# Phenylalanines in a groove: a minibinder on a histone deacetylase interacting domain

The target is a histone deacetylase interacting domain-containing protein from Agaricaceae, a family of mushrooms; the sequence shown may be one domain of it. The binder is a 63-residue minibinder. Every structure and every binding effect described here is computed, not measured.

Target sequence: MLMNAPHPSNTLTAADPIKRAYEYLNQVRAQLLNNREVYDRFLEVMGRFKEQSLERLEVMERVAELFAGHHQLLSGFNQFLPKGYRLEPSDDPSHLNHVVIITPEGRRESQN

Starting design: MNKFEDTFFIAFTIFYLFFPYEKKGKFSEEAFEAFLDELSEEEVDEEEALEKFEEFLEELEEQ

A model of the two together, with the target as the first chain:
């Protein structure tokens, strides 16, 4: 007799966010092997956020600057953002290396 | 506690805690996978999971 639940159980646990964060960090490290300064600055931003010297939006702005032109890293960062927050590459042909910052309050484009 | 509402905080906490050990070369992927397996068998919230991960990293440092 199968379980009483009408659909398959969700296997998401508290370990899943830890594993996803580790895998993303490995991706960042691998893709920035030739850009170690950018990688080190990314980790510095994370440390400042943990120490509460940066707010969520400020982190997003700095990550948008650091990962401009690294579309896979931008896409992967979105998995850690709460609903309504997202980083996207610009669709504007004259600003293809700009990043659009999306919040529940609206959209704006990185000025770098 | 809502374990899915602030993935951003959890991810950044993990990156911050994880970074010093990764740079020191003391990290073991085998030990980490075992830690994840044990954690997945427990019904803990995300805050408790982060505390356990911090303890895991401290134990690696003592090796």
């Amino acid at each position: 007799m199968l379980m009483n639940a009408p659909h398959p159980s969700n296997t998401l646990t508290a370990a899943d966010p830890i594993k996803r964060a580790y895998e993303y960090l490995n991706q960042v490290r691998a893709q920035l092997l030739n850009n170690r300064e950018v990688y080190d600055r990314f980790l510095e931003v994370m440390g400042r956020f943990k120490e509460q010297s940066l707010e969520r939006l400020e982190v997003m702005e700095r990550v948008a600057e650091l990962f401009a032109g690294h579309h896979q890293l931008l896409s992967g960062f979105n998995q850690f953002l709460p609903k309504g927050y997202r980083l996207e590459p610009s669709d504007d042909p004259s600003h293809l290396n700009h990043v659009v910052i999306i919040t529940p309050e609206g959209r704006r484009e990185s000025q770098n | 506690m809502n374990k899915f509402e602030d993935t951003f905080f959890i991810a950044f906490t993990i990156f911050y805690l994880f970074f010093p050990y990764e740079k020191k070369g003391k990290f073991s992927e085998e030990a980490f996978e075992a830690f994840l397996d044990e954690l997945s068998e427990e019904e803990v919230d995300e805050e408790e999971a982060l505390e356990k991960f911090e303890e895991f990293l401290e134990e690696l440092e003592e090796q």

In the starting model, the binder's helix 1 does most of the work. Its F8, F12 and F15 lie against a greasy surface that includes target residues M46, F49, F77 and F80, while F18 and F19 reach target L25 and L43. Charged and polar target residues, among them R29, K50 and R56, border this surface. Helix 2 adds F32, L36 and L39 near target A15 and I18, and helix 3 adds A49 and F53. Each variant below is compared with the template, meaning the best design so far.

## F15L/E46D

Affinity after F15L/E46D is predicted to stand level with that of the template. In the middle of helix 1, F15 touches target A21, Y24, L25, M46 and F80; L15 keeps A21, L25 and M46. On helix 3, residue 46 stays at the margin, near target A14 and P17, with its negative charge intact. Leucine is smaller but still greasy, which may be why little changes. The template stays as it was.

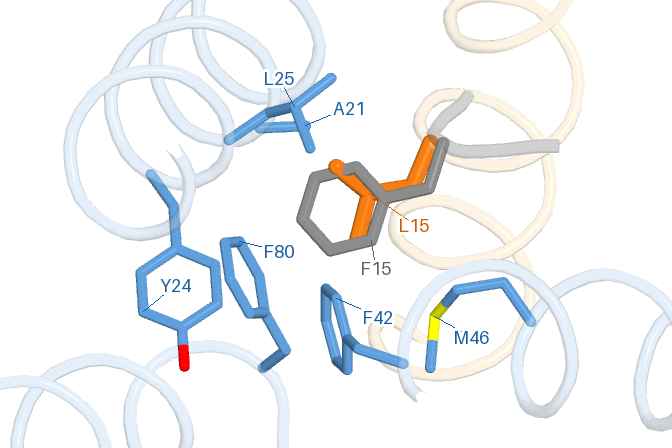
F15L beside target residues A21, L25, M46 and F80, with the old side chain in gray, the new one in orange and the target in blue. In every panel, a dashed line is a polar contact in that particular model; some don't hold up in repeat predictions, and the text doesn't count them.

## F12L/S40W

Relative to the template, F12L/S40W makes the binder a poorer binder of the target, by prediction. F12 on helix 1 lies among target M46, F49, V59 and F77, while S40 on helix 2 sits at the fringe near T13 and A15. The variant's modelled position is too uncertain to show what L12 and W40 touch, so the contacts cannot explain the loss or divide the blame. The template is kept.

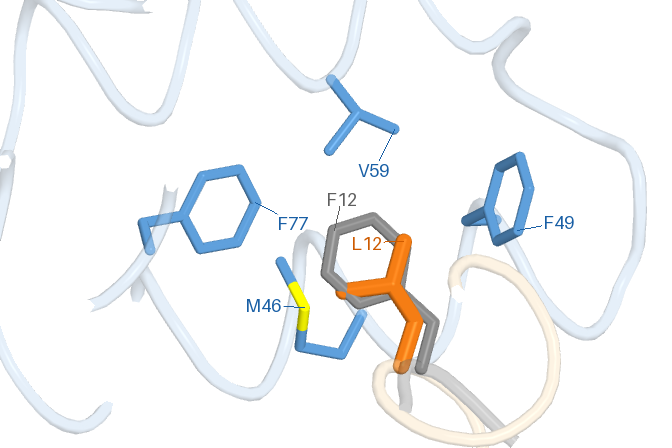
F12L near target residues M46, F49, V59 and F77.

## F12Y/F53I

With F12Y/F53I, the predicted affinity of the binder for the target falls. Y12 adds a polar hydroxyl to a ring that sits among greasy target side chains, a plausible cost. I53 replaces an aromatic residue on helix 3 that rests against target I18. The new placement is not reliable, however, and the two substitutions cannot be separated. The template does not change.

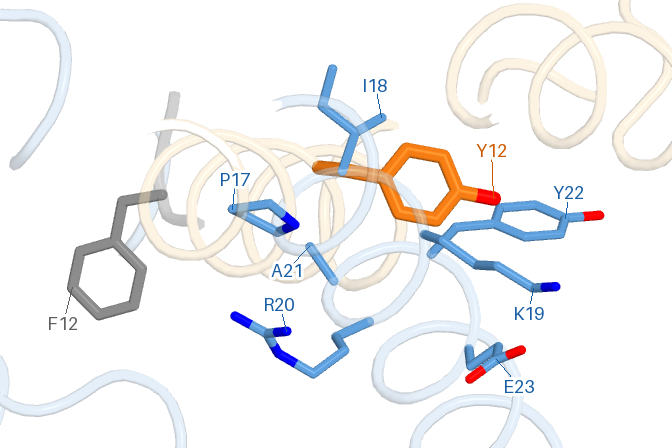
F12Y, with the variant laid onto the earlier design's pose, near target residues I18, A21 and Y22.

## Y16L/F53W

The Y16L/F53W pair compromises predicted affinity for the target. On helix 1, Y16 lies against target G47 and K50; leucine removes both its ring and its hydroxyl. On helix 3, tryptophan puts a larger ring where F53 met target I18. Again the model gives no dependable view of the new contacts, so the cause stays open. The template remains in place.

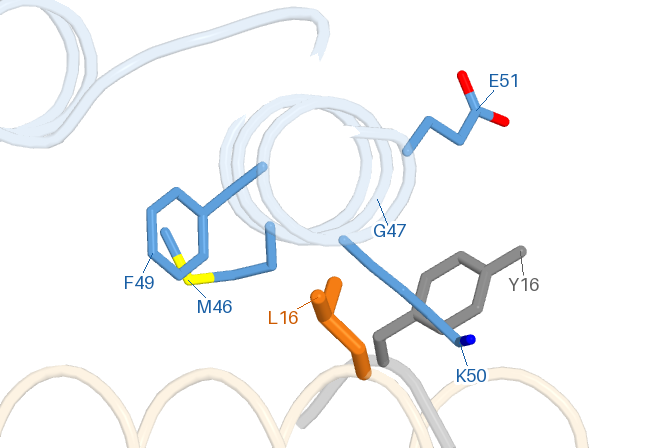
Y16L near target residues G47, F49 and K50.

## F12L/F18L

Affinity after F12L/F18L is expected to stand level with that of the template. L12 still reaches target M46, F49, V59 and F77, and L18 still reaches Y22 and L25; the binder's E22 also gains contact with L25. Leucine appears greasy enough to replace either ring here. F12L is therefore not costly in every setting, which casts some suspicion on S40W in the earlier pair without proving it. The template is unchanged.

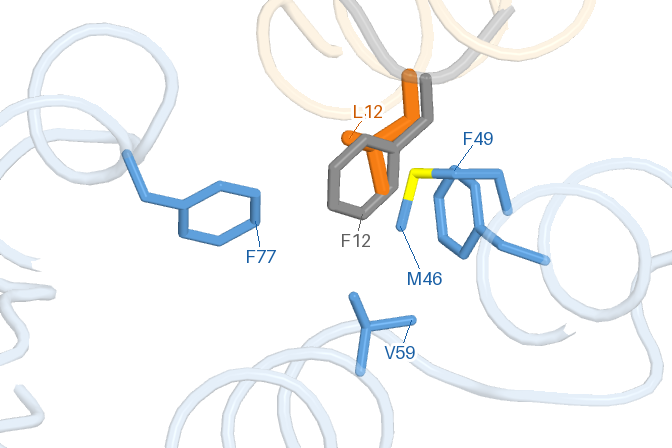
F12L near target residues M46, F49, V59 and F77.

## F18I/F19M/S40A

Relative to the template, F18I/F19M/S40A makes the binder a better binder of the target, by prediction. I18 holds on to target Y22 and L25. M19 keeps L43 and adds M46, and A40 now rests against T13. Methionine's long, flexible side chain may suit this greasy stretch, but the three substitutions share the credit. All three are carried forward into the new template.

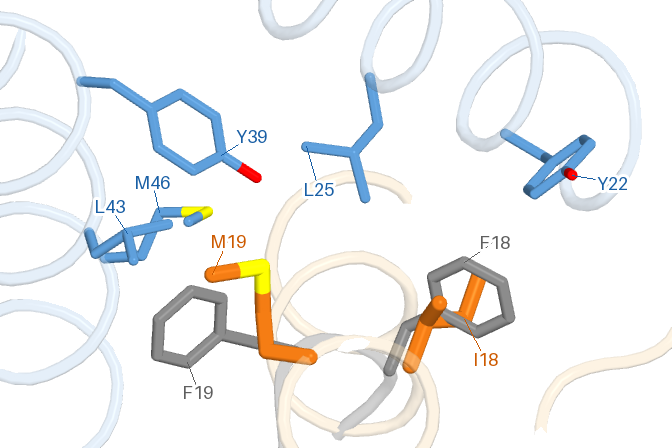
F18I and F19M near target residues Y22, L25, L43 and M46.

## F12V/E46D

With F12V/E46D, the predicted affinity of the binder for the target rises. V12 keeps target M46 and F49 but gives up V59 and F77, while D46 stays at the edge by A14 and P17. The contacts alone do not explain a gain from a smaller side chain. E46D made no visible difference beside F15L, but that was in another setting, so its share here is unknown. Both substitutions enter the template.

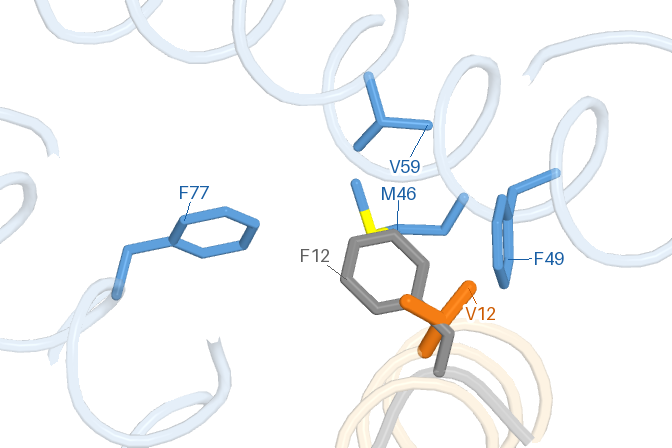
F12V near target residues M46, F49, V59 and F77.

## F15L/E22Q

The F15L/E22Q pair boosts predicted affinity for the target. L15 keeps target A21, L25, M46 and F80 while letting go of Y24 and F42. At the far end of helix 1, E22 trades its salt bridge with target R29 for Q22, which lies against L25 and R29 and hydrogen-bonds to N26 and Y39. A neutral polar group may suit this mixed patch, although binder E29 loses its hydrogen bond to target Y22. Both substitutions are carried forward, with credit undivided.

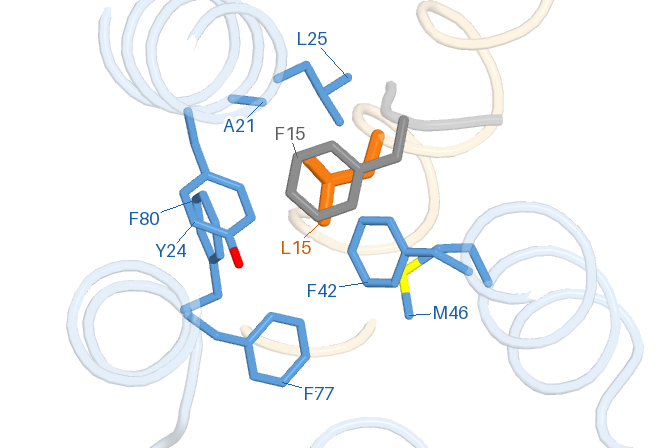
F15L near target residues A21, L25, F42, M46 and F80.

## T13D/D46F

Affinity after T13D/D46F is predicted to stand far below that of the template. D13 on helix 1 does form a salt bridge with target K50, and F46 finds P17. Meanwhile the binder's F8 loses target R56, L81 and P82, and this weaker greasy contact may outweigh the new charge pair. Which substitution is responsible is unclear. The template stays put.

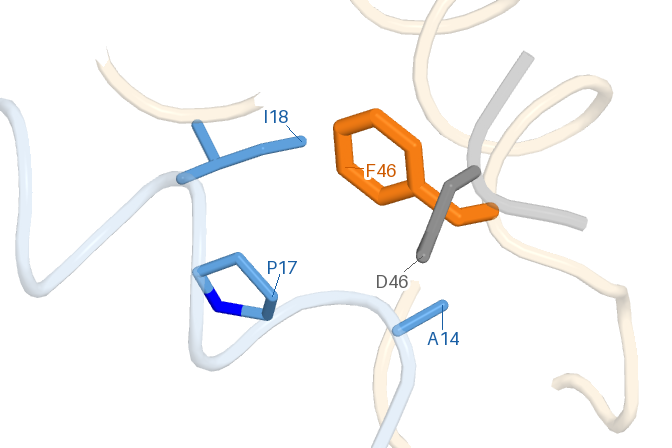
D46F near target residues A14, P17 and I18.

## F8K/M19F

Relative to the template, F8K/M19F makes the binder a far poorer binder of the target, by prediction. F8, near the start of helix 1, touches target F49, R56, V59, F77, F80, L81 and P82; K8 keeps only F80. F19 retains Y39 and L43 but loses L25, F42 and the backbone hydrogen bond to Y39. The whole pose shifts. A charged lysine is probably a poor match for so greasy a site, though M19F may contribute. Neither substitution is kept.

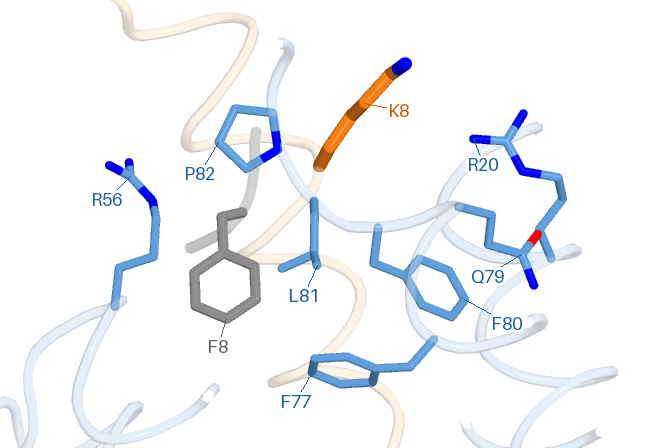
F8K near target residues R56, F77, F80, L81 and P82.

## E33Q

With E33Q, the predicted affinity of the binder for the target stays where it was. E33 lies on helix 2 without lasting contact with the target, and Q33 is no different. Removing a charge this far from the interface would be expected to matter little. The template keeps E33.

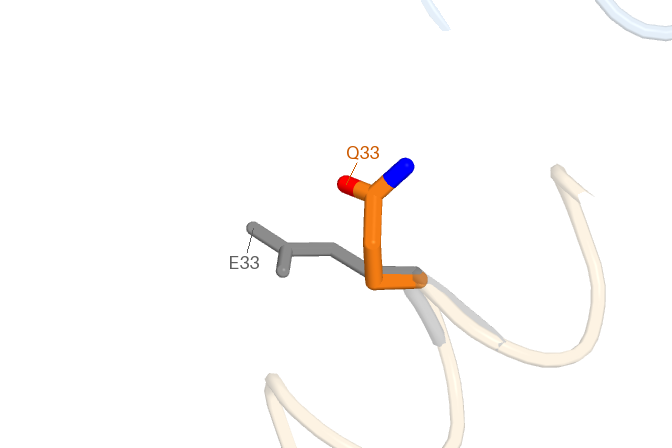
E33Q on helix 2, where no target residue is close enough to be drawn.

## F8H/L15I

The F8H/L15I pair severely compromises predicted affinity for the target. H8 still meets target F49, F77, F80, L81 and P82 but loses R56 and V59. I15 keeps every contact L15 had. Elsewhere, M19 loses its backbone hydrogen bond to target Y39. Histidine's ring is more polar than phenylalanine's, a likely handicap here, but a share for L15I cannot be excluded. The template is retained.

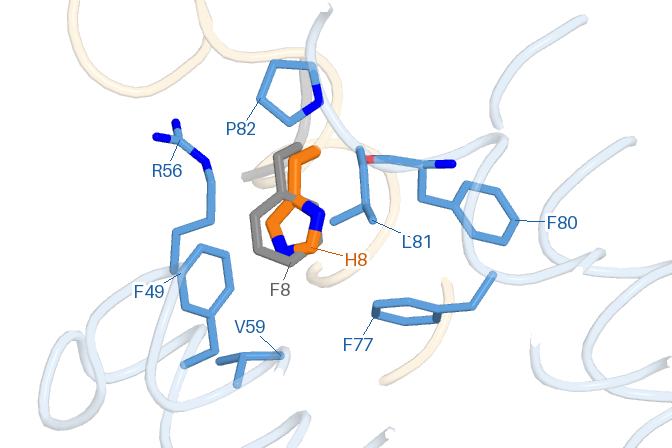
F8H near target residues F49, V59, F77, F80 and L81.

## T13N/A40W/D46Y

Affinity after T13N/A40W/D46Y is predicted to stand far below that of the template. Yet N13 gains a hydrogen bond to target K50, W40 spreads over T13, A15 and D16, and Y46 settles on A14 and P17. The contacts therefore do not explain the loss, and the three substitutions cannot be told apart. The template is unaltered.

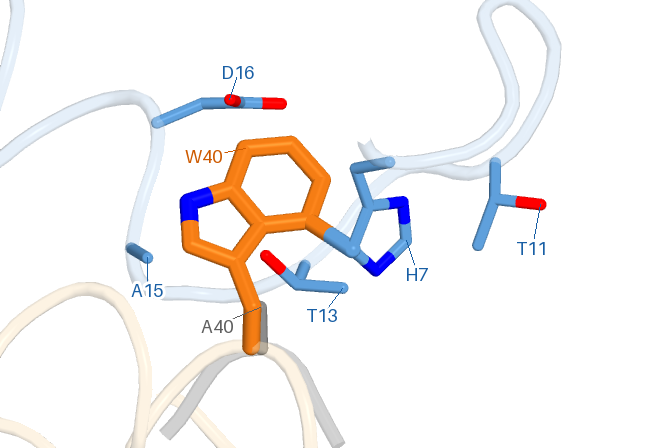
A40W near target residues T13, A15 and D16.

## T7P

Relative to the template, T7P makes the binder a better binder of the target, by prediction. Residue 7 opens helix 1 and has no steady contact with the target before or after. The model even loses the D6 salt bridge to target R56 and the touch between F8 and P82, so the contacts do not account for the gain. Proline's rigid backbone may help to set the start of the helix. P7 joins the template.

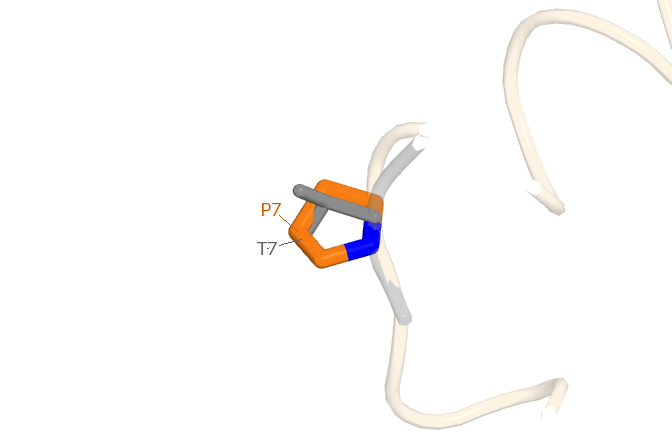
T7P at the start of helix 1, where no target residue is close enough to be drawn.

## I14T/P20K

With I14T/P20K, the predicted affinity of the binder for the target rises. T14 keeps target I18 and A21 but leaves P17; K20 only grazes L43, which P20 had touched more fully. M19 loses its backbone hydrogen bond to target Y39 yet gains M46, and L39 gains A14. Proline fits poorly within a helix, so its removal from helix 1 may help, though I14T is not ruled out. Both substitutions are carried forward.

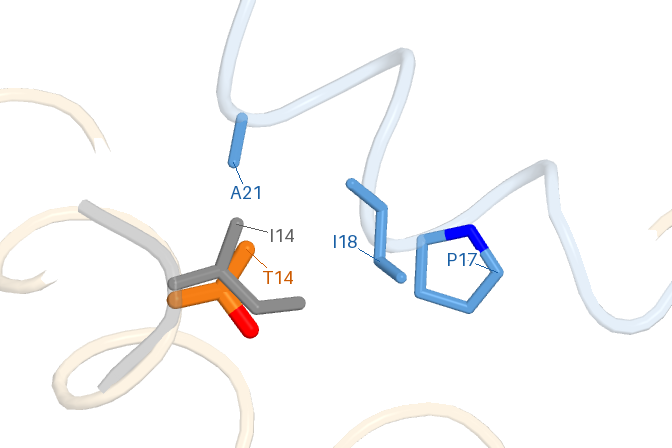
I14T near target residues P17, I18 and A21.

## D6S/T13H

The D6S/T13H pair spares predicted affinity for the target. In the loop before helix 1, D6 pairs with target R56, whereas S6 makes no steady contact. H13 stays against K50, as T13 did. An exposed charge pair may add little here, although one substitution could be masking the other. The template keeps D6 and T13.

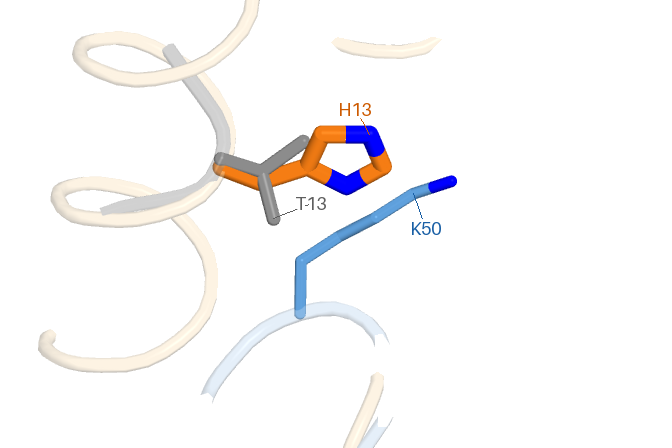
T13H near target residue K50.

## F9L/L15D

Affinity after F9L/L15D is predicted to stand far below that of the template. L9 keeps target F49 but loses K50. D15 gains a salt bridge with R29 and a hydrogen bond to Y39, but gives up A21, L25, M46 and F80, and the pose shifts. A charge placed where a greasy side chain sat is the likelier burden, though F9L is not cleared. Neither is adopted.

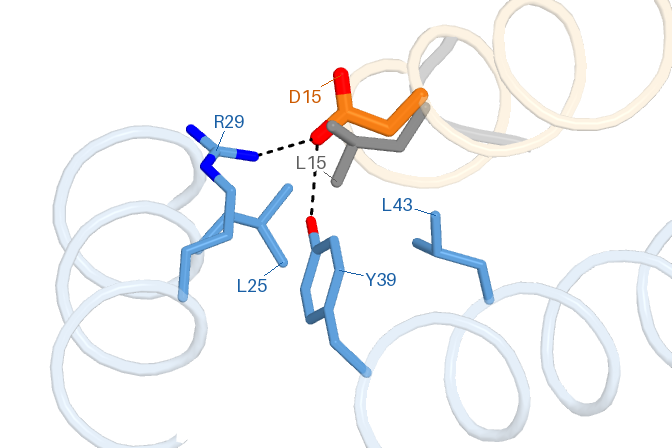
L15D near target residues L25, R29, Y39 and L43, with the old binder laid onto the new pose.

## K3G/V12A/D46A

Relative to the template, K3G/V12A/D46A makes the binder an equivalent binder of the target, by prediction. A12 keeps target F49 but loses M46. G3 and A46 give up only marginal contacts, with Q52 and P17, while F8 regains F80. Trimming these side chains together seems tolerable, perhaps because most of the greasy surface stays covered. The template stands.

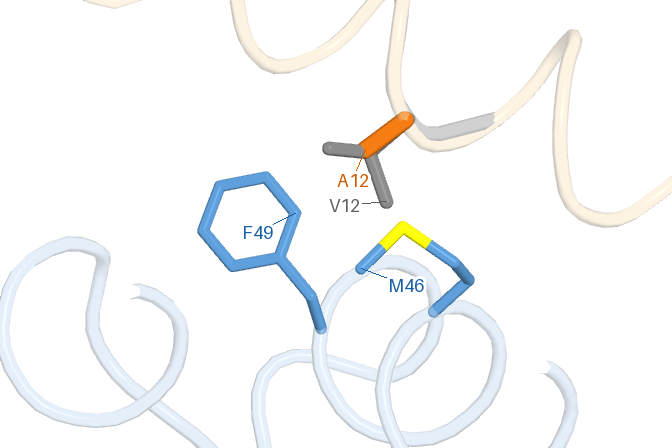
V12A near target residues M46 and F49.

## The best design

The overall best is the I14T/P20K variant, which also carries the substitutions kept before it. It is predicted to bind far better than the starting design.

Final design: MNKFEDPFFIAVTTLYLIMKYQKKGKFSEEAFEAFLDELAEEEVDDEEALEKFEEFLEELEEQ

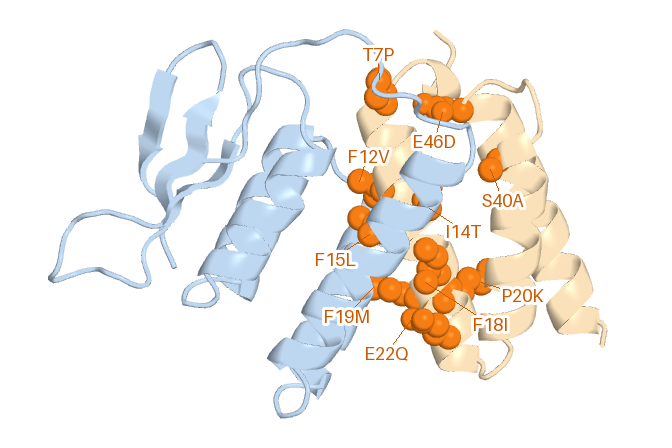
The whole final complex, with the target in pale blue, the binder in pale orange and the side chains that differ from the start as orange spheres.

## What this target wants from a binder

The predictions favor a greasy helix 1 laid along target L25, L43, M46, F49 and F77. Position 8 is best left as phenylalanine: lysine and histidine both appear in far weaker variants, each with a companion. Position 15 favors leucine; aspartate and isoleucine fare badly in pairs, with the case against isoleucine the weaker one.

Bigger is not always better. Position 12 accepts leucine, valine or alanine in some settings, while tyrosine appears only in a poorer pair. Isoleucine at 18 and methionine at 19 belong to an improved set, as does alanine at 40, where tryptophan appears twice in losing company. Position 46 tolerates small or acidic residues, but aromatic ones come with large losses.

Polar groups belong at the rim, where Q22 meets target R29 and Y39. Still, a new salt bridge or hydrogen bond does not guarantee a gain, as D13, N13 and D15 show. Tyrosine at 16 and phenylalanine at 53 are prudent to keep, since their replacements occur only in weaker pairs. Finally, the helix itself deserves attention: proline is favored at its start, and lysine may suit position 20 better than proline.